# Minibinder designs against a PAS domain-containing protein from Hypericibacter

Target sequence: MARDADTRLVEFRQRLGGKDQRTLLDYWQAKRGARPMPSRADIDPAELVPLLSNLMLVDVVEGGARFRFRLVGTRVARASGEDRTGRFFDEYAFFRAYPSVTEQYRQVVASGEPMLATEIFFNREHGTAYDVERLLLPLGREEGQTDMLLAHFRFMRGPFSRE

Starting binder: MSEEFKKLYKDVVEKFYEYKKEFEEKGMLGSIDEPVQLFDLVVAKFNLKIDFEEEDSIEKQELVKSVVKSLLLDYAEENGLDKEEFLELILN

The predicted pose of the binder on its target:
């Protein structure tokens, strides 16, 4: 028999390497209540102030064929070398070089479940590599269908690491 | 600037001072990192409200950031903070 959703989240939570990511997952879980995921309207940035600089919000556009930067926290923007808010993933060479990144967002849209992803990114402006762990959380407006993702970037090595 | 953009400008200024007051009451404006948190907060609140499908959505997003940056530079001057260091944290 399949395990229930709460048991899966407890096990998922145990895989998170950072306190801020566990705090964000707990927030997300509280906001969703009995639904598969929270809506955009359930998320209040004023409740997440210590986390905001490491957060990103992403619009799901054209049923997941495209993703648009809705919000890029200042540390995320600085790590990538620019604030890409309002633009689409497919406008940037980075996503062509790392097609698995866009695919991870699509996987969260399809599953409607949180995902933990780890990548090494190269910041061309600074010439440095970053070991980044991303927590990807789906948000849905209607019937539990994902229309936005809330992402947290945990920088594990490099100039933006807290650990 | 259109009436719609004038209203957005005024709303951003009002929300900025609302959160700035809350930060001050909590003792949160004593370091360079805390004004960066205020920038991220105000931008987040407005980006969640802006209709990104509209033709002028990018212009609205840039207005929000520009207004908040301007208000934070005023804050830095009022409090003797290093404007250049602050701008480097939120530039882009």
């Amino acid at each position: 028999m399949a395990r229930d959703a709460d048991t899966r989240l407890v096990e998922f939570r145990q895989r998170l390497g950072g306190k801020d990511q566990r705090t964000l997952l707990d927030y997300w879980q509280a906001k969703r209540g009995a639904r598969p995921m929270p809506s955009r309207a359930d998320i209040d940035p004023a409740e997440l102030v210590p986390l905001l600089s490491n957060l990103m919000l992403v619009d799901v556009v054209e049923g997941g064929a495209r993703f648009r930067f809705r919000l890029v926290g200042t540390r995320v923007a600085r790590a990538s070398g620019e604030d890409r808010t309002g633009r689409f993933f497919d406008e940037y060479a980075f996503f062509r070089a790392y097609p698995s990144v866009t695919e991870q967002y699509r996987q969260v849209v399809a599953s409607g479940e949180p995902m933990l992803a780890t990548e090494i990114f190269f910041n061309r402006e600074h010439g440095t590599a970053y070991d980044v762990e991303r927590l990807l959380l789906p948000l849905g407006r209607e019937e539990g269908q994902t229309d936005m993702l809330l992402a947290h970037f945990r920088f594990m090595r490099g100039p933006f690491s807290r650990e | 600037m259109s009436e719609e953009f004038k209203k957005l400008y005024k709303d951003v200024v009002e929300k900025f001072y609302e959160y700035k007051k809350e930060f001050e009451e909590k003792g949160m404006l004593g370091s360079i990192d805390e004004p960066v948190q205020l920038f991220d907060l105000v931008v987040a609140k407005f980006n969640l409200k802006i209709d990104f499908e509209e033709e002028d959505s990018i212009e609205k997003q840039e207005l929000v950031k520009s207004v908040v940056k301007s208000l934070l530079l005023d804050y830095a001057e009022e409090n003797g903070l290093d404007k250049e260091e602050f701008l480097e944290l939120i530039l882009n």

All structures and binding effects described here were predicted by computation rather than measured.

## The loop after helix 2

The first design swapped F to D at position 52, which likely disfavored complex formation by a wide margin. In this binder loop, F52 had rested against the target's R68, R70, T85 and G86. The aspartate formed a salt bridge with R68 but let go of the others, and it sat close to the like charge of the target's D59. Binder E53 also lost its own bridge to R68, and binder N47 lost a hydrogen bond to the backbone of target R70, although binder Y19 picked up target A46. The nearby arginines made an acid look plausible, but repulsion and lost packing probably outweighed the new bridge. The starting binder remained the working design.

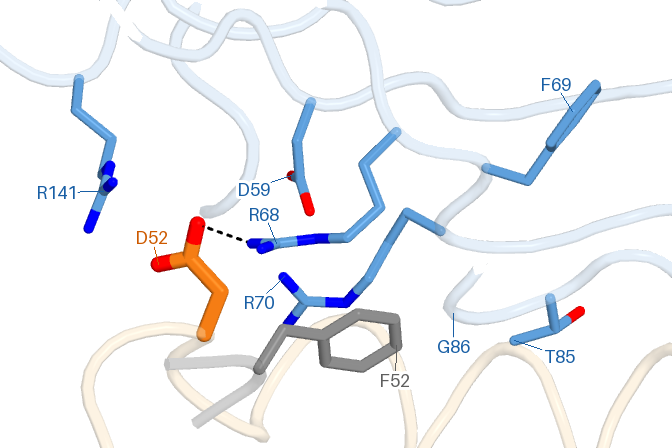
F to D at binder position 52 near target D59, R68, R70, T85 and G86, with the old side chain in gray, the new one in orange and target residues in blue. In every panel, a dashed line is a polar contact in that particular model; the description keeps to bonds found in a majority of the models.

With E to L at position 53, the complex was predicted to hold together less tightly than that of the working design. Binder E53 had formed a salt bridge with the target's R68, whereas leucine found no lasting partner. Losing that charge pairing was the likely cost, and the glutamate stayed.

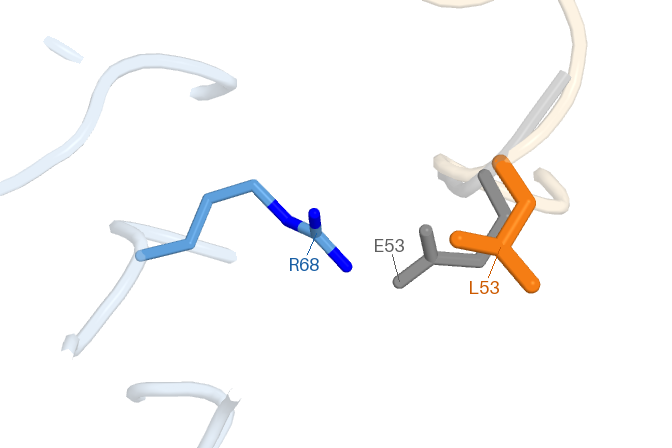
E to L at binder position 53, beside target R68.

## Helix 2 and its neighbors

Put simply, A to G at position 44 made the binder stick far less tightly in the prediction. The methyl group of A44, on binder helix 2, had nestled against the target's P45 and L71, which glycine only grazed. A new contact between binder N92 and target R78 did not make up for it. Glycine probably left a gap in a nonpolar patch, and its flexibility may also have loosened the helix. The swap was dropped.

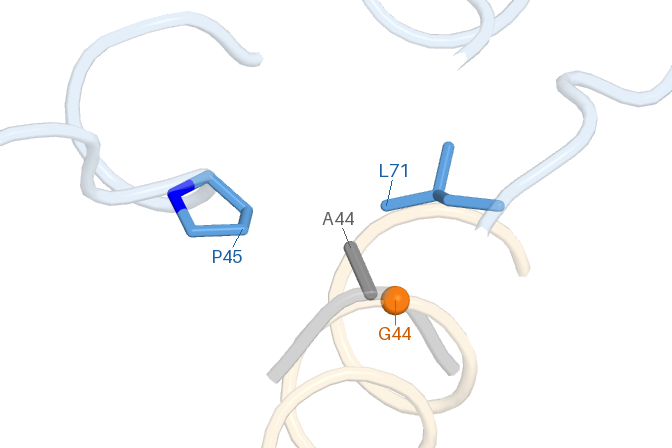
A to G at binder position 44, with target P45 and L71.

Swapping F to Y at position 23 made predicted binding weaker. On binder helix 1, both rings only brushed the target's V49, but with tyrosine present, binder V36 lost its contact with target T74. The added hydroxyl may have disturbed how the binder's helices sat together, though the local contacts did not reveal a cause. F23 stayed.

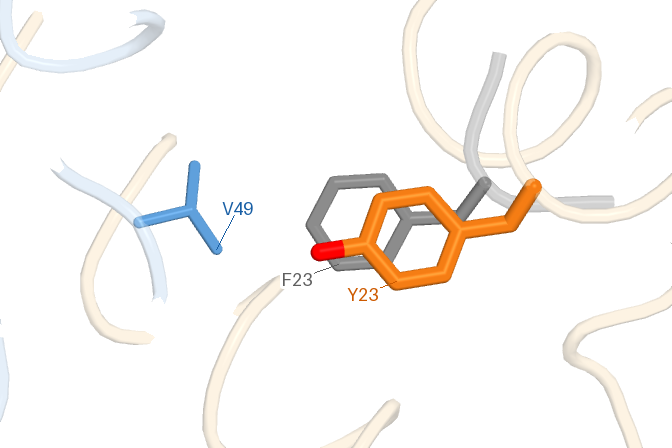
F to Y at binder position 23, near target V49.

The swap of S to E at position 70 likely favored complex formation. Neither side chain at this position on binder helix 3 kept up any contact with the target, so the interface did not explain the gain. Glutamate generally suits a helix better than serine and may have steadied the fold. This variant became the working design.

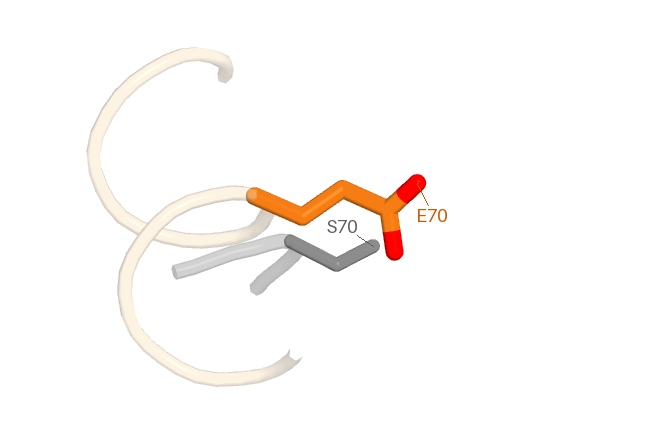
S to E at binder position 70, with no target residue close enough to be drawn.

The variant with A to Y at position 44 was predicted to bind about as tightly as the working design. Tyrosine kept alanine's contacts with target P45 and L71, reached on to L52, L55, L57 and G73, and hydrogen-bonded to the backbones of L52 and L55. Elsewhere, binder V43 met target L71, and binder I58 took over from F52 against target G86. The site evidently had room for a ring, but the cost of fitting it and burying its hydroxyl may have canceled the benefit of the added contacts. Alanine was retained.

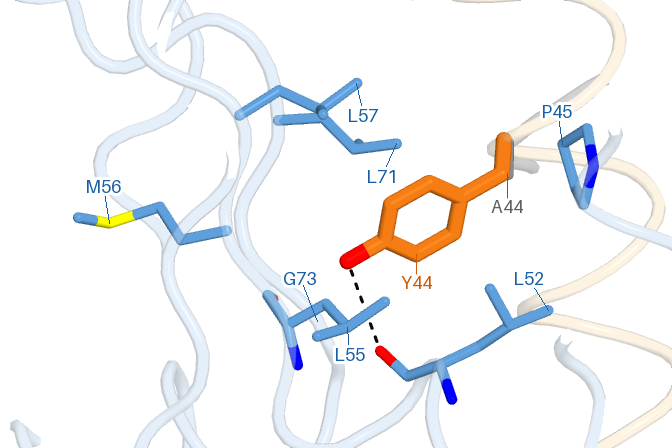
A to Y at binder position 44, among target P45, L52, L55, L57, L71 and G73.

In plain terms, K to N at position 65 left the modelled binder sticking much as before. From binder helix 3, K65 had formed a salt bridge with the target's D83, which the shorter, neutral asparagine scarcely reached. That bridge seemed to contribute little, as is common for charge pairs open to water. The working design kept its lysine.

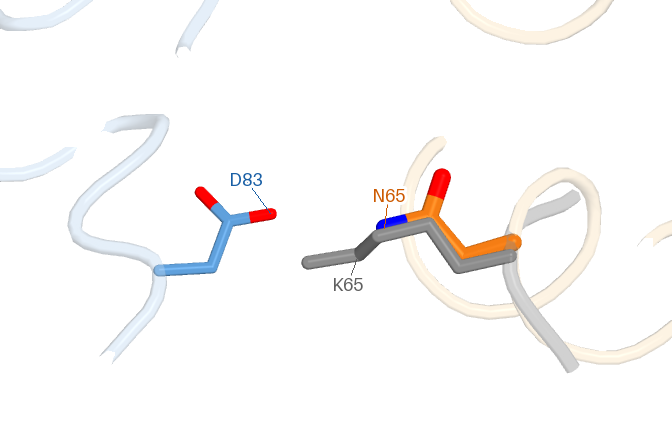
K to N at binder position 65, near target D83.

Swapping A to R at position 44 made predicted binding far weaker. The variant could not be placed on the target with confidence, so there were no reliable contacts to compare with alanine's against target P45 and L71. Since tyrosine had fit, size alone was an unlikely cause. More probably, this largely nonpolar site could not accommodate a buried charge. A44 stayed.

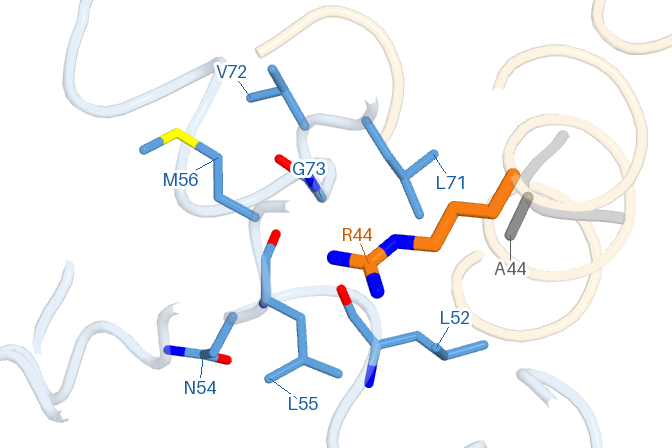
A to R at binder position 44, with the variant laid onto the earlier design's pose near target L52, L55, L71 and G73.

## The R78 and P45 regions of the target

The swap of L to E at position 89 likely left complex formation about unchanged. On binder helix 4, L89 had made only glancing contact with the target's T74 and R78, while glutamate formed a salt bridge with R78. The charges matched, but pairing them means giving up favorable contact with water, which may have offset the gain. The swap was not carried forward.

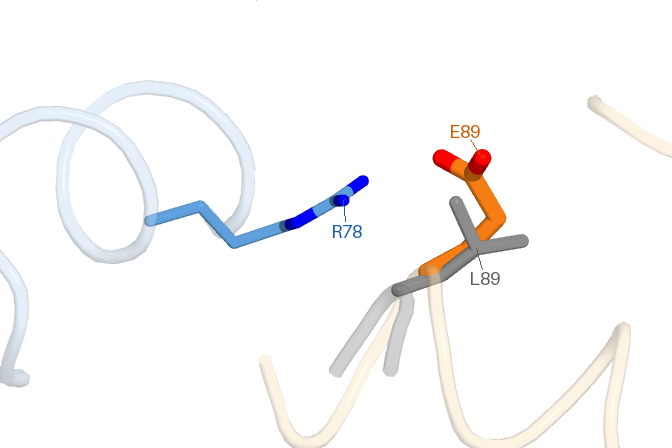
L to E at binder position 89, beside target R78.

With L to I at position 41, the complex was expected to be less tight than that of the working design. Both side chains, on binder helix 2, lay against the target's P45, A46, V49 and L52, so the contacts alone did not account for the loss. Isoleucine branches closer to the backbone, and it may have fit this nonpolar patch or its own helix less comfortably. Leucine was kept.

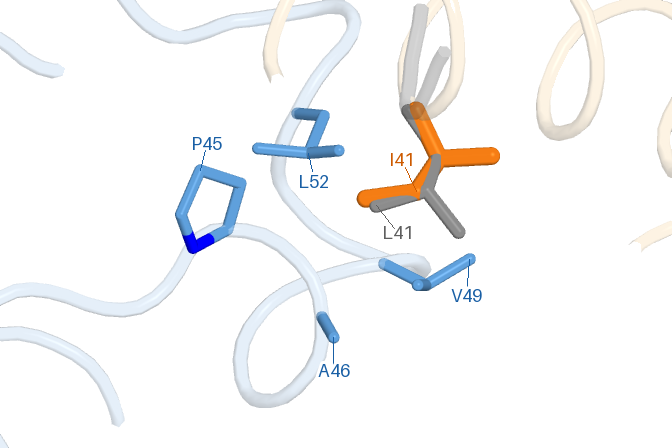
L to I at binder position 41, against target P45, A46, V49 and L52.

Put simply, P to V at position 35 made the binder stick more tightly in the prediction. Neither residue had a persistent contact with the target, although binder I58 now settled against target G86. Position 35 lay on helix 2, just ahead of the binder's interface residues V36, Q37, F39 and D40. Proline restricts the backbone and cannot donate a helical hydrogen bond, so replacing it may have helped that stretch sit better. This variant, which also carried E70, became the working design.

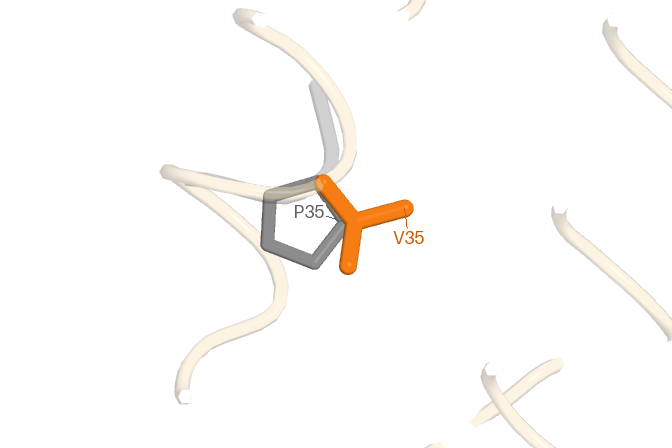
P to V at binder position 35, with no target residue close enough to be drawn.

Swapping K to E at position 7 made no clear difference to predicted binding. This position on binder helix 1 did not engage the target with either charge, consistent with a surface site that had little bearing on the interface. K7 stayed.

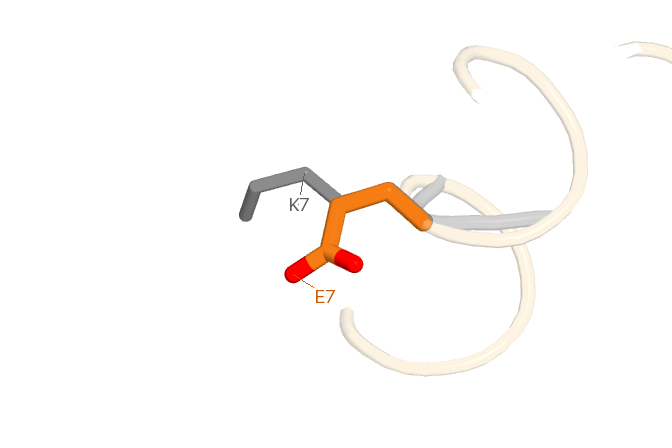
K to E at binder position 7, with no target residue close enough to be drawn.

## Around the target's G86 and A46

The swap of I to L at position 58 likely had little effect on complex formation. From binder helix 3, both side chains leaned on the target's G86. Glycine offers backbone rather than a shaped pocket, which may be why either isomer served. The working design kept isoleucine.

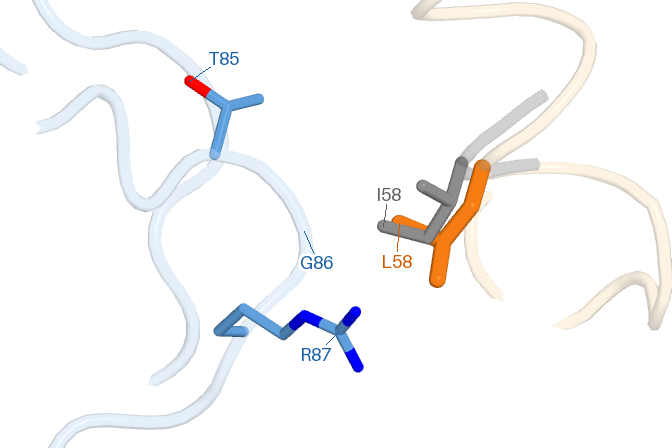
I to L at binder position 58, near target T85, G86 and R87.

L to I at position 41 was tried again, now with V35 present, and the variant was predicted to bind far less tightly than the working design. Isoleucine again met the same target residues as leucine: P45, A46, V49 and L52. This time, contacts shifted elsewhere. Binder D40 gained a hydrogen bond to target S53, and binder L48 gained a backbone hydrogen bond to target R40 while leaving target L57. Binder N47 lost its bond to the backbone of target R70, and binder I58 came away from target G86. The branched side chain may have nudged helix 2 out of its preferred seat. With a predicted loss in both backgrounds, L41 stayed.

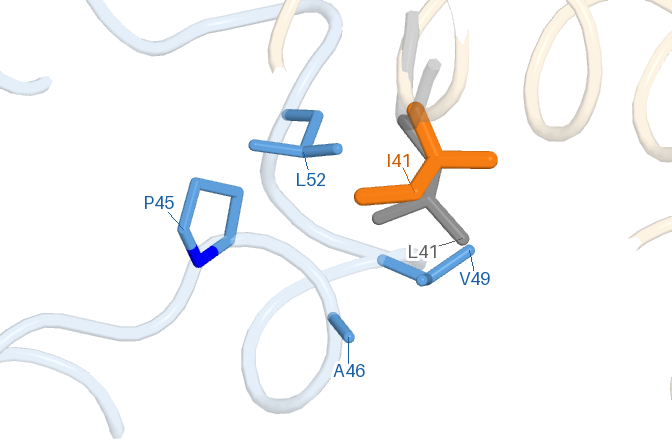
L to I at binder position 41 in the V35 background, with target P45, A46, V49 and L52.

In short, F to M at position 52 left the modelled binder sticking about as before. Methionine kept the contact with target R70 but gave up those that phenylalanine had made with R68, T85 and G86. Binder L48 gained contact with target R40 and R70, including a backbone hydrogen bond to R70. Meanwhile, binder N47 lost its bond to the R70 backbone and binder I58 left target G86. Set beside the aspartate result, this suggested that an uncharged, nonpolar side chain mattered more here than the ring itself. F52 was retained.

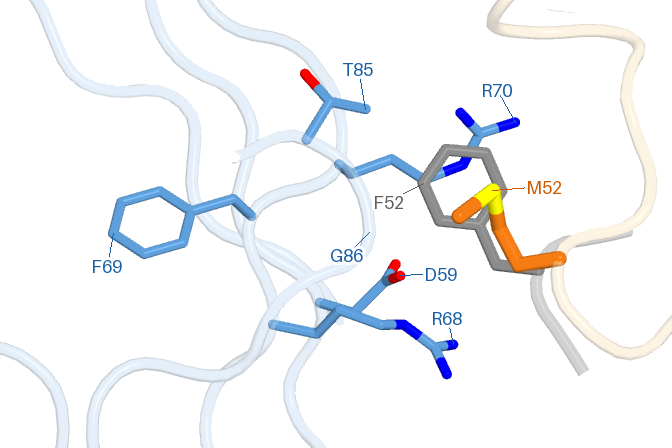
F to M at binder position 52, near target D59, R68, R70, T85 and G86.

Swapping Y to M at position 19 made predicted binding no different to speak of. On binder helix 1, Y19 had touched the target's A46, while methionine stayed out of regular contact. Binder K45 also lost its packing against target P45, and binder I58 against target G86. These contacts appeared dispensable, and the swap was not adopted.

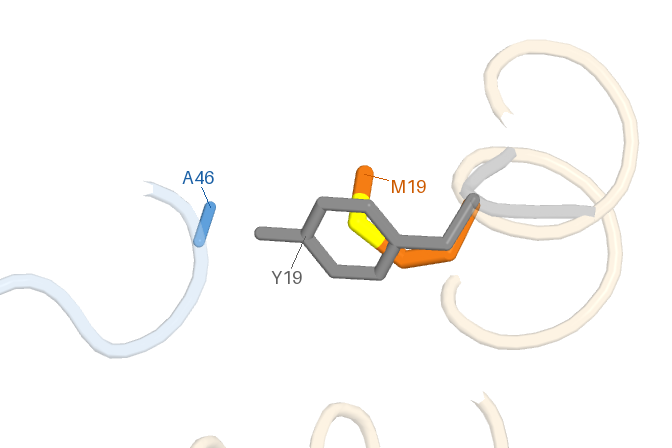
Y to M at binder position 19, near target A46.

## What this target wants from a binder

The best design overall carried two swaps, S to E at position 70 and P to V at position 35. It was predicted to bind far better than the starting binder, with a confidently modelled interface.

Final binder: MSEEFKKLYKDVVEKFYEYKKEFEEKGMLGSIDEVVQLFDLVVAKFNLKIDFEEEDSIEKQELVKSVVKELLLDYAEENGLDKEEFLELILN

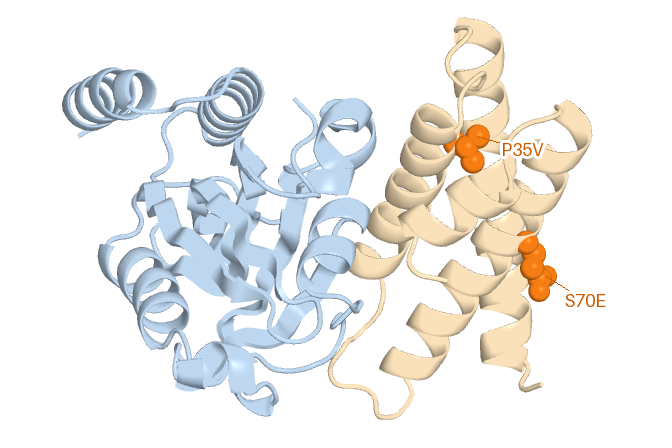
The whole final complex, with the target in pale blue, the binder in pale orange and the side chains changed from the start, V35 and E70, as orange spheres.

The predictions favored binder helix 2 lying along the target's nonpolar patch of P45, A46, V49, L52 and L71. Binder position 41 preferred leucine to isoleucine. Position 44 was served by alanine and tolerated tyrosine, but glycine and arginine were both costly. In the adjoining loop, the predictions favored a nonpolar residue at 52, either phenylalanine or methionine, and glutamate at 53 to pair with target R68. An acid at 52, close to target D59, was a choice to avoid, as was tyrosine in place of binder F23.

The final model also had binder D40 hydrogen-bonded to target T74, binder N47 and I50 bonded to target R70, and binder K45 paired with target D44. The binder's C-terminal residues lay against target T74, A77, R78 and E82. Apart from position 89, none of these binder positions was varied, so their importance remained untested.

Extra contacts did not guarantee a predicted gain, and salt bridges to target D83 and R78 made little difference. Both improvements came from positions with no lasting contact with the target. The predictions therefore favored preserving the nonpolar contacts at 41, 44 and 52 and the charge at 53, while tuning the helices that support them, here with valine at 35 and glutamate at 70.